# Designing a minibinder against YjbR

The target is the protein YjbR, or possibly one domain of it. The binding site is a largely helical patch where several acidic side chains lie among nonpolar ones. The structures here, and every effect on binding, are inferred by computation rather than seen in experiments.

Target sequence: MRFPMDHPLTRRVREICLPFPEATEVLAHGRSTFRAGKRQFAIVGAAHDDVGAVEFIPDELERPALLERDDVFVPPYEGAYGWLALRVEPDAGDWVLLAELIDTSYRQVALQRQLRALDGG

Starting binder, 63 residues: DPFTIPELSLMLMELQRLLRENKRAAREEGADLSREIRITEAAIKPLKKHLRRRIAEAKRAAQ

The predicted pose of the binder on its target:
């Protein structure tokens, strides 16, 4: 689902994602996507009702708890590959949680070189 | 088993958040939280092992 690159949500997510080692942003299907290399770790999109959402790859042990949240849903395409989405309002979002979820997602797709750079700095 | 899988998962998430905050405070504010960090890490490890086992059992039962 289309979502503007200059939207406040997209800008804040970019600030979270691009500092990861070798992270890049690619516009795909009208959405900002963030890659650690070949693999994506975050996608900014819209929920059905124009509310913004951020897609991420959850930790398998945290997935059951995340699915109990009212602001988490299974996205229509990426959900088949294990992705979840968090609804985030720019003015009221849980940015600490979102940053933690994105970090976890990045770590699942990053190369060992990237993980060493992230942890050893 | 007194807890459901979602409850165990939430307990894990909350312990992980506490651990991250204590490590951040120790690093950035100079707080001496080494005991709290050790205790939290010691709780996380067996909880992860238990939760993995519960998830595997649930998958087998659904086959």
């Amino acid at each position: 689902m289309r979502f503007p690159m200059d939207h406040p949500l997209t800008r804040r997510v970019r600030e979270i994602c691009l500092p990861f080692p070798e992270a890049t942003e690619v516009l795909a299907h009208g959405r900002s996507t963030f890659r650690a290399g070949k693999r994506q770790f975050a996608i900014v999109g819209a929920a059905h009702d124009d509310v913004g959402a951020v897609e991420f790859i959850p930790d398998e042990l945290e997935r059951p708890a995340l699915l109990e949240r009212d602001d988490v849903f299974v996205p229509p395409y990426e959900g088949a590959y294990g992705w979840l989405a968090l609804r985030v309002e720019p003015d009221a979002g849980d940015w600490v949680l979102l940053a933690e979820l994105i970090d976890t997602s990045y770590r699942q797709v990053a190369l060992q070189r990237q993980l060493r750079a992230l942890d050893g700095g | 088993d007194p807890f459901t899988i979602p409850e165990l998962s939430l307990m894990l998430m909350e312990l992980q958040r506490l651990l991250r905050e204590n490590k951040r405070a120790a690093r950035e504010e100079g707080a001496d939280l080494s005991r709290e960090i050790r205790i939290t890490e010691a709780a996380i490890k067996p909880l992860k092992k238990h939760l993995r086992r519960r998830i595997a059992e649930a998958k087998r039962a659904a086959q």

The binder's first helix runs across the target's Leu61, Glu62, Pro64, Ala65, Leu66 and Glu68 and reaches Glu100. Its second helix also rests on Leu61, a loop residue. Every mutation below is in the binder, and each mutant is built on, and compared with, the running best.

## The first helix and the Leu61 patch

What happens with asparagine in place of Leu12 and lysine in place of Arg17? Leu12 lies against the target's Leu61, and Arg17 forms a salt bridge with its Glu100. Predicted binding is essentially unchanged, and the starting design stays. Asn12 only grazes Leu61 and Glu62, while Lys17 finds no lasting partner, so neither original contact seems essential here.

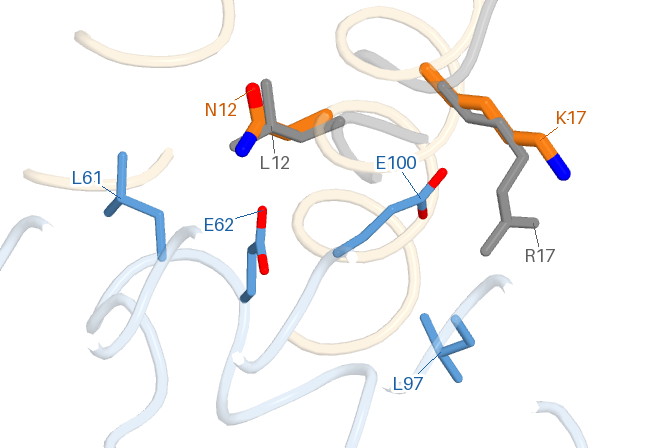
Lysine in place of Arg17 and asparagine in place of Leu12, with old side chains gray, new ones orange, and the target's Leu61, Glu62, Leu97 and Glu100 blue. Throughout, dashed lines are the polar contacts of just the one model drawn; the description keeps to bonds found in a majority of the models.

How about arginine in place of Met13 and asparagine in place of Leu51? Met13 touches the target's Glu62 and Leu66, and Leu51 its Leu61. The calculation strongly disfavors the pair and cannot place the binder reliably. Making two nonpolar contacts polar may be the cause.

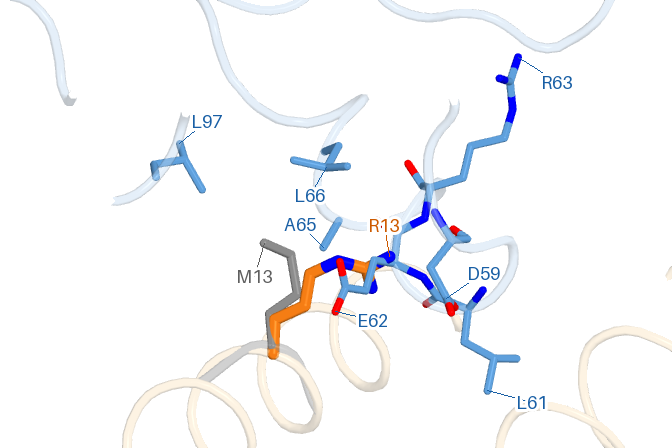
Arginine in place of Met13, overlaid on the earlier pose, near the target's Glu62, Leu66 and Leu97.

## Ser9 and its neighbors

What if tyrosine in place of Ser9 accompanies arginine in place of Met13, the residue against the target's Glu62 and Leu66? Ser9 hydrogen-bonds to the target backbone at Leu61, Glu62 and Ala65, and touches Pro64 and Ala65. The modelled interface deteriorates sharply, leaving no dependable pose. A ring may not fit so close to the backbone, though Arg13 could also be responsible.

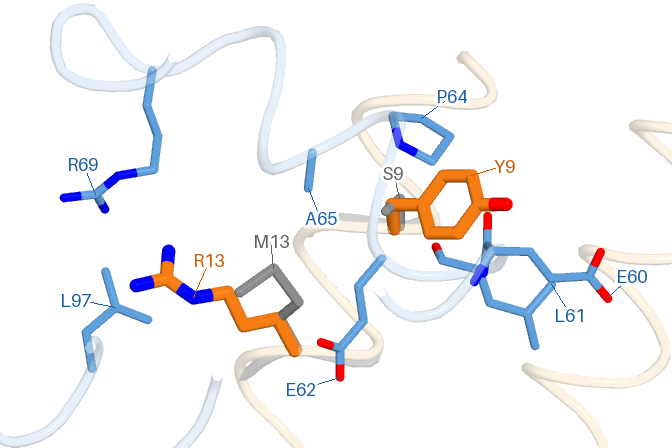
Tyrosine in place of Ser9 and arginine in place of Met13, overlaid on the earlier pose, near the target's Glu62, Pro64 and Ala65.

And arginine in place of Ser9, with valine in place of Arg20? Ser9 holds the target's backbone, and Arg20 makes a salt bridge to its Glu100. Predicted binding is much weaker, and the binder's position becomes uncertain. Crowding at position 9 and the missing charge at 20 are both plausible reasons.

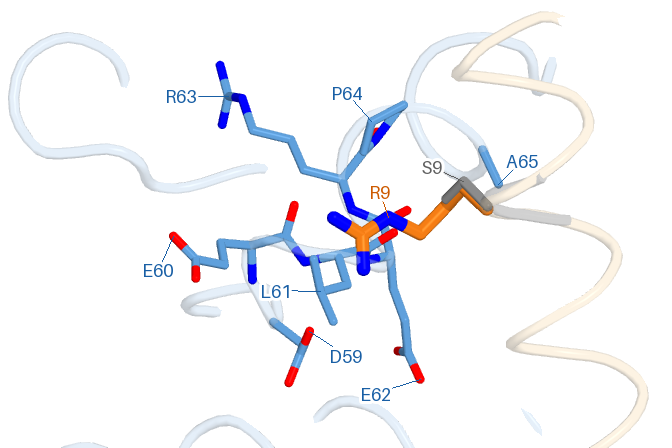
Arginine in place of Ser9, overlaid on the earlier pose, beside target residues Asp59 through Ala65.

What does phenylalanine do in place of both Leu12 and Lys48? Both original residues rest on the target's Leu61. The modelled interaction gets far weaker, with no trustworthy arrangement of the chains. Rings suit leucine chemically, but two may be too bulky here.

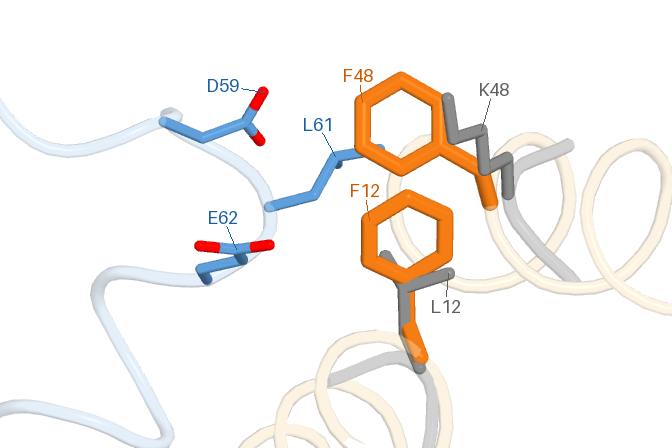
Phenylalanine in place of Lys48 and Leu12, overlaid on the earlier pose, with the target's Asp59, Leu61 and Glu62.

Next, what of threonine in place of Ser9, alanine in place of Leu12 and valine in place of Ile55? Ser9 bonds to the target's backbone, Leu12 covers its Leu61, and Ile55 brushes Glu60 and Leu61. This mutant is heavily disfavored by the calculation and has no reliable pose. Threonine keeps a hydroxyl, but its extra methyl may clash, and the other two mutations remove nonpolar surface.

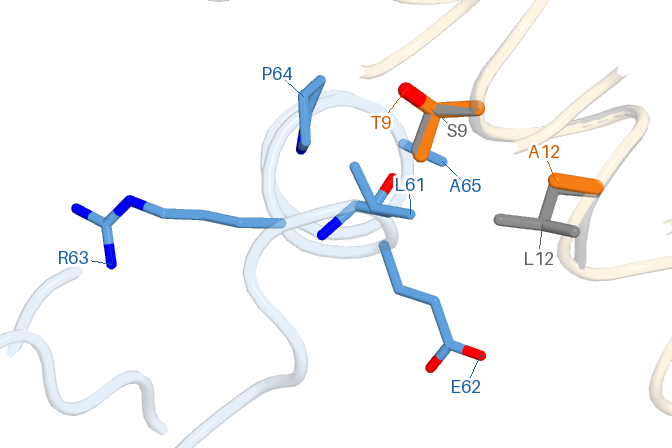
Threonine in place of Ser9 and alanine in place of Leu12, overlaid on the earlier pose, beside target residues Leu61 through Ala65.

How does the binder fare with asparagine in place of Pro6, valine in place of Ser9 and alanine in place of Ile55? Pro6 touches the target's Glu68, Ser9 its backbone, and Ile55, lightly, its Glu60 and Leu61. The modelled interface deteriorates badly, and placement is again unsure. Valine cannot make serine's side-chain hydrogen bonds, which may be part of the reason.

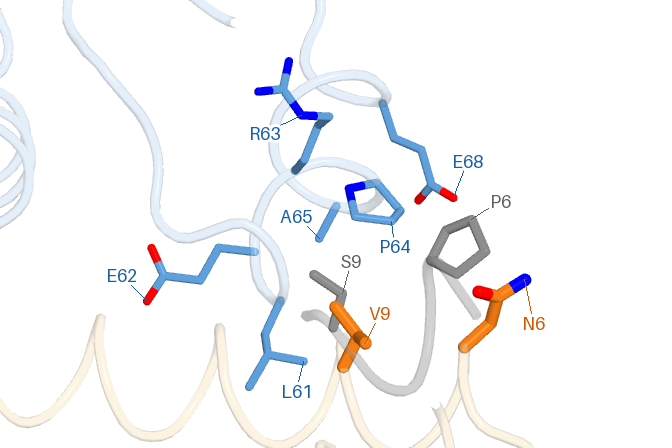
Valine in place of Ser9 and asparagine in place of Pro6, near the target's Pro64, Ala65 and Glu68.

What about alanine in place of Ser9, valine in place of Leu10 and threonine in place of Arg17? Besides the serine's backbone bonds, this involves Leu10's faint contact with the target's Ala65 and Arg17's bridge to Glu100. Predicted binding is far weaker, with no credible pose. Alanine should fit wherever serine does, so the hydroxyl may matter as well as size, although the other mutations cloud that reading.

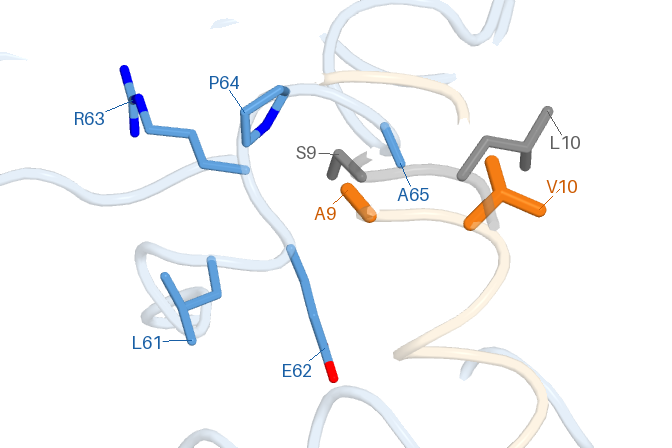
Alanine in place of Ser9 and valine in place of Leu10, beside target residues Leu61 through Ala65.

## Around the target's Asp59, Glu62 and Glu68

What follows from isoleucine in place of Met13 and lysine in place of Gln16? Met13 sits on the target's Glu62 and Leu66, while Gln16 hardly reaches Glu62. The modelled interface improves, and this mutant becomes the running best. Ile13 keeps methionine's contacts, and Lys16 forms salt bridges with Asp59 and Glu62. The binder's Arg20 also moves its bridge from the target's Glu100 to Asp103. A positive charge between two acids is the likeliest gain, though isoleucine may contribute.

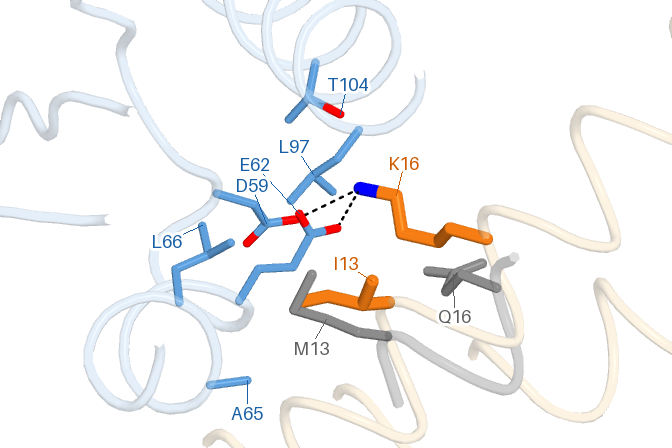
Isoleucine in place of Met13 and lysine in place of Gln16, with the target's Asp59, Glu62 and Leu66.

What is the effect of alanine in place of Pro6 and aspartate in place of Glu7? Pro6 leans on the target's Glu68, and Glu7 has no regular partner. Predicted binding is weaker. Ala6 still touches Glu68 and Asp7 stays free, so the contacts offer no explanation.

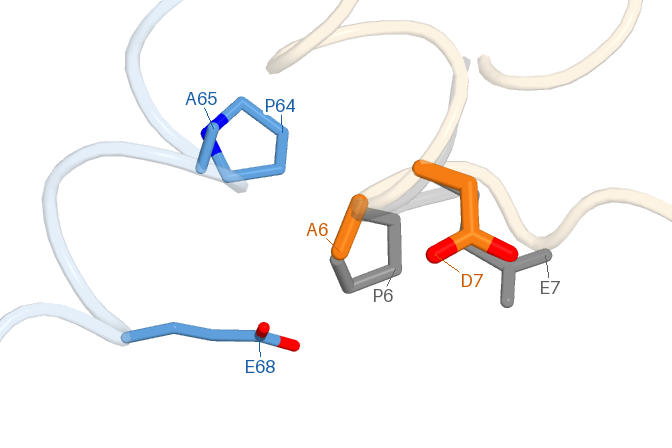
Alanine in place of Pro6 and aspartate in place of Glu7, near the target's Pro64, Ala65 and Glu68.

What comes of leucine in place of Glu14, alanine in place of Pro46 and glutamate in place of Lys48? Only Lys48 has a steady contact, with the target's Leu61. The calculation favors this mutant, and all three mutations join Ile13 and Lys16 in the running best. Leu14 and Ala46 stay off the interface, while Glu48 touches Leu61 but sits near the like-charged Asp59. These contacts do not account for the gain; replacing a proline may steady the second helix.

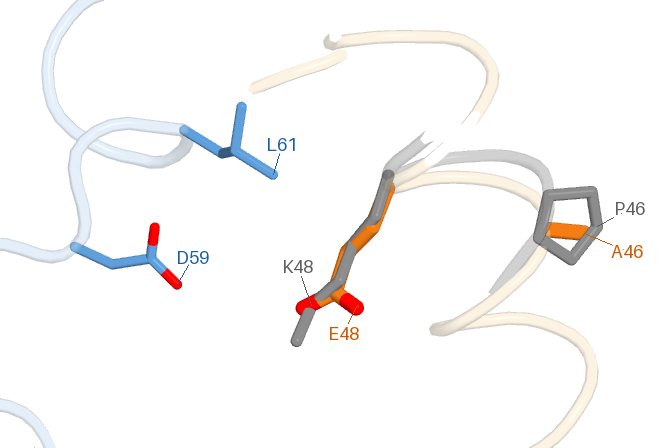
Glutamate in place of Lys48 and alanine in place of Pro46, with the target's Asp59 and Leu61.

## From Leu61 across to Glu100

How do phenylalanine in place of Ile13 and leucine in place of Arg20 perform? Ile13 contacts the target's Glu62 and Leu66, and Arg20 now lies along Glu100 and hydrogen-bonds to Thr104. The modelled interaction gets much weaker. Phe13 touches Leu66 and Leu97, and both it and the binder's Leu12 lose Glu62. Leu20 keeps Glu100 but not the hydrogen bond. The ring may shift the helix, and leucine offers an acidic surface no polar partner.

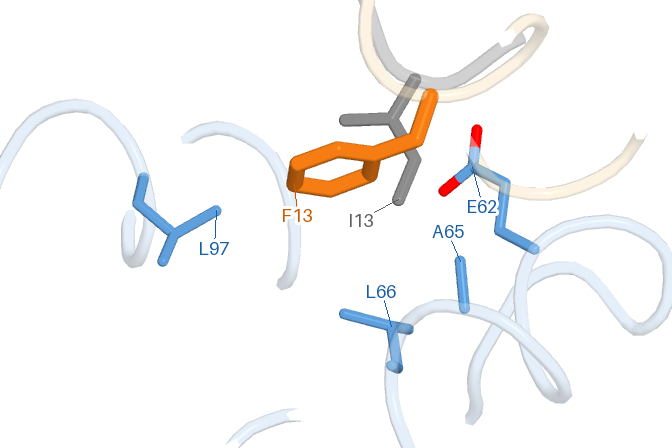
Phenylalanine in place of Ile13, among the target's Glu62, Ala65, Leu66 and Leu97.

What changes with glycine in place of Ser9 and isoleucine in place of Arg52? Ser9 bonds to the target's backbone, and Arg52 rests on its Leu61. The pair is disfavored by the calculation. Ile52 keeps Leu61, but Gly9 only skims the surface, and the binder's Arg17 loses its bridge to Glu100 as Arg20 slips from Glu100 to Asp103. Without the hydroxyl, the helix probably sits less securely.

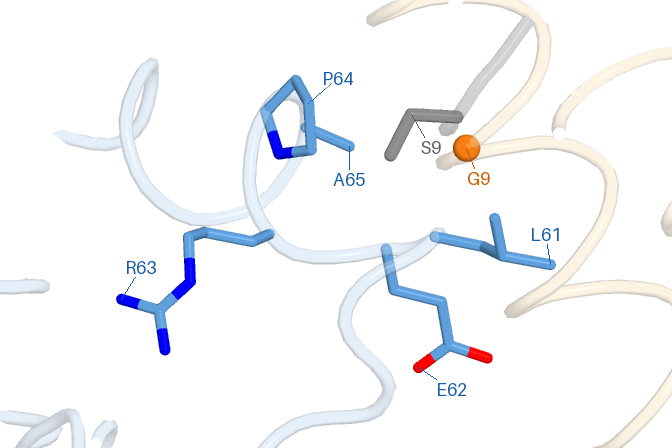
Glycine in place of Ser9, beside target residues Leu61 through Ala65.

And glutamine in place of Arg17, with threonine in place of Glu48? Arg17 pairs with the target's Glu100, and Glu48 touches its Leu61 near Asp59. The modelled interface deteriorates. Thr48 keeps Leu61 without the charge conflict, while Gln17 meets Val96, Leu97 and Glu100 with no salt bridge. The Lys17 mutant lost that bridge at no apparent cost, so positive charge may matter more than the bridge itself, or threonine may suit the helix poorly.

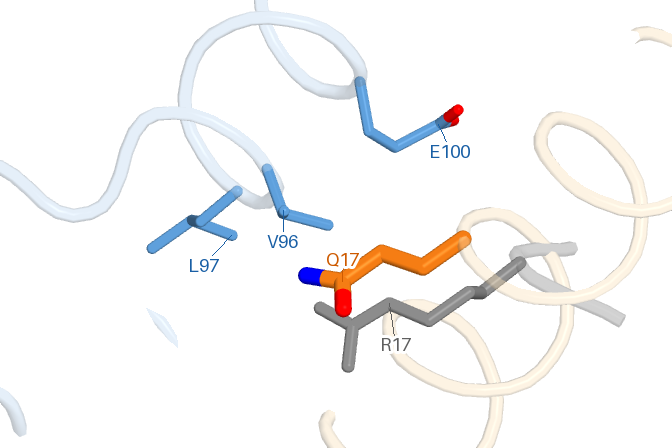
Glutamine in place of Arg17, facing the target's Val96, Leu97 and Glu100.

What about arginine in place of Leu12, tyrosine in place of Ile13 and valine in place of Arg52? Leu12 touches the target's Leu61 and Glu62, Ile13 its Glu62 and Leu66, and Arg52 its Leu61. Predicted binding is much weaker. Arg12 and Val52 both keep Leu61, Arg12 bridges to Asp59, and Tyr13 hydrogen-bonds to Glu100. The new polar bonds apparently cannot repay the lost packing on Glu62 and Leu66.

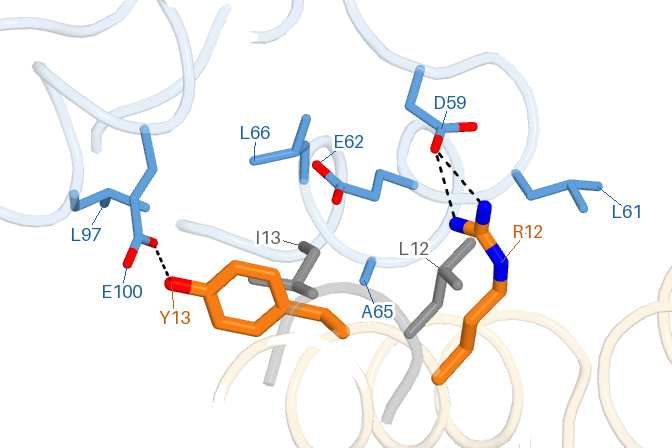
Arginine in place of Leu12 and tyrosine in place of Ile13, with the target's Asp59, Leu61, Glu62, Leu66 and Glu100.

How does the interface respond to phenylalanine in place of Pro6, leucine in place of Lys16 and glutamine in place of Arg17? Pro6 touches the target's Pro64 and Glu68, Lys16 bridges to Asp59 and Glu62, and Arg17 to Glu100. The modelled interaction weakens greatly. Phe6 lies on Ala65 and Glu68, Leu16 on Glu100, and Gln17 on Val96 and Glu100. Losing both residues' salt bridges on this acidic surface is the probable cause, though the ring may add to it.

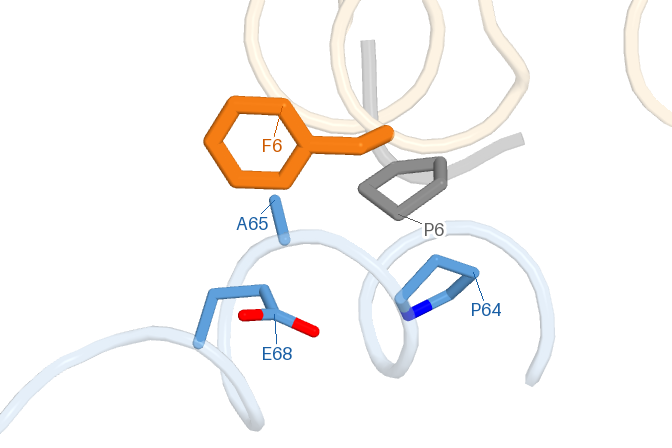
Phenylalanine in place of Pro6, near the target's Pro64, Ala65 and Glu68.

## What YjbR wants from a binder

The best design carries Ile13, Leu14, Lys16, Ala46 and Glu48. Its predicted binding is far stronger than the starting design's, and its interface is modelled with confidence.

Final sequence: DPFTIPELSLMLILLKRLLRENKRAAREEGADLSREIRITEAAIKALEKHLRRRIAEAKRAAQ

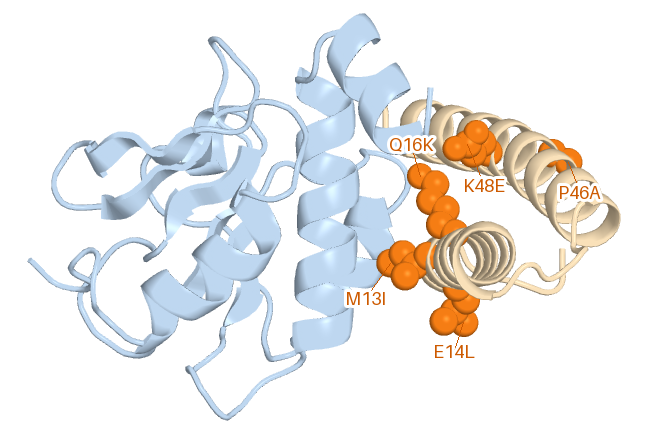
The final complex, with the target pale blue, the binder pale orange, and side chains that differ from the start as orange spheres.

Because mutations came in groups, the case for any one position is an inference. The predictions favor a small hydroxyl at binder position 9, where serine reaches the target backbone at Leu61, Glu62 and Ala65; every mutant lacking that serine fares worse. Position 13 suits a medium-sized aliphatic side chain against the target's Glu62 and Leu66.

They also favor positive charges along the first helix: Lys16 between the target's Asp59 and Glu62, and Arg17 and Arg20 toward its Glu100. The binder's Ile5 and Pro6 cover the target's Pro64, while Leu12, Glu48, Leu51 and Arg52 surround its Leu61. The calculations argue against replacing Ser9, putting rings or arginine at 13, crowding Leu61 with aromatics, and trading the basic residues for neutral ones.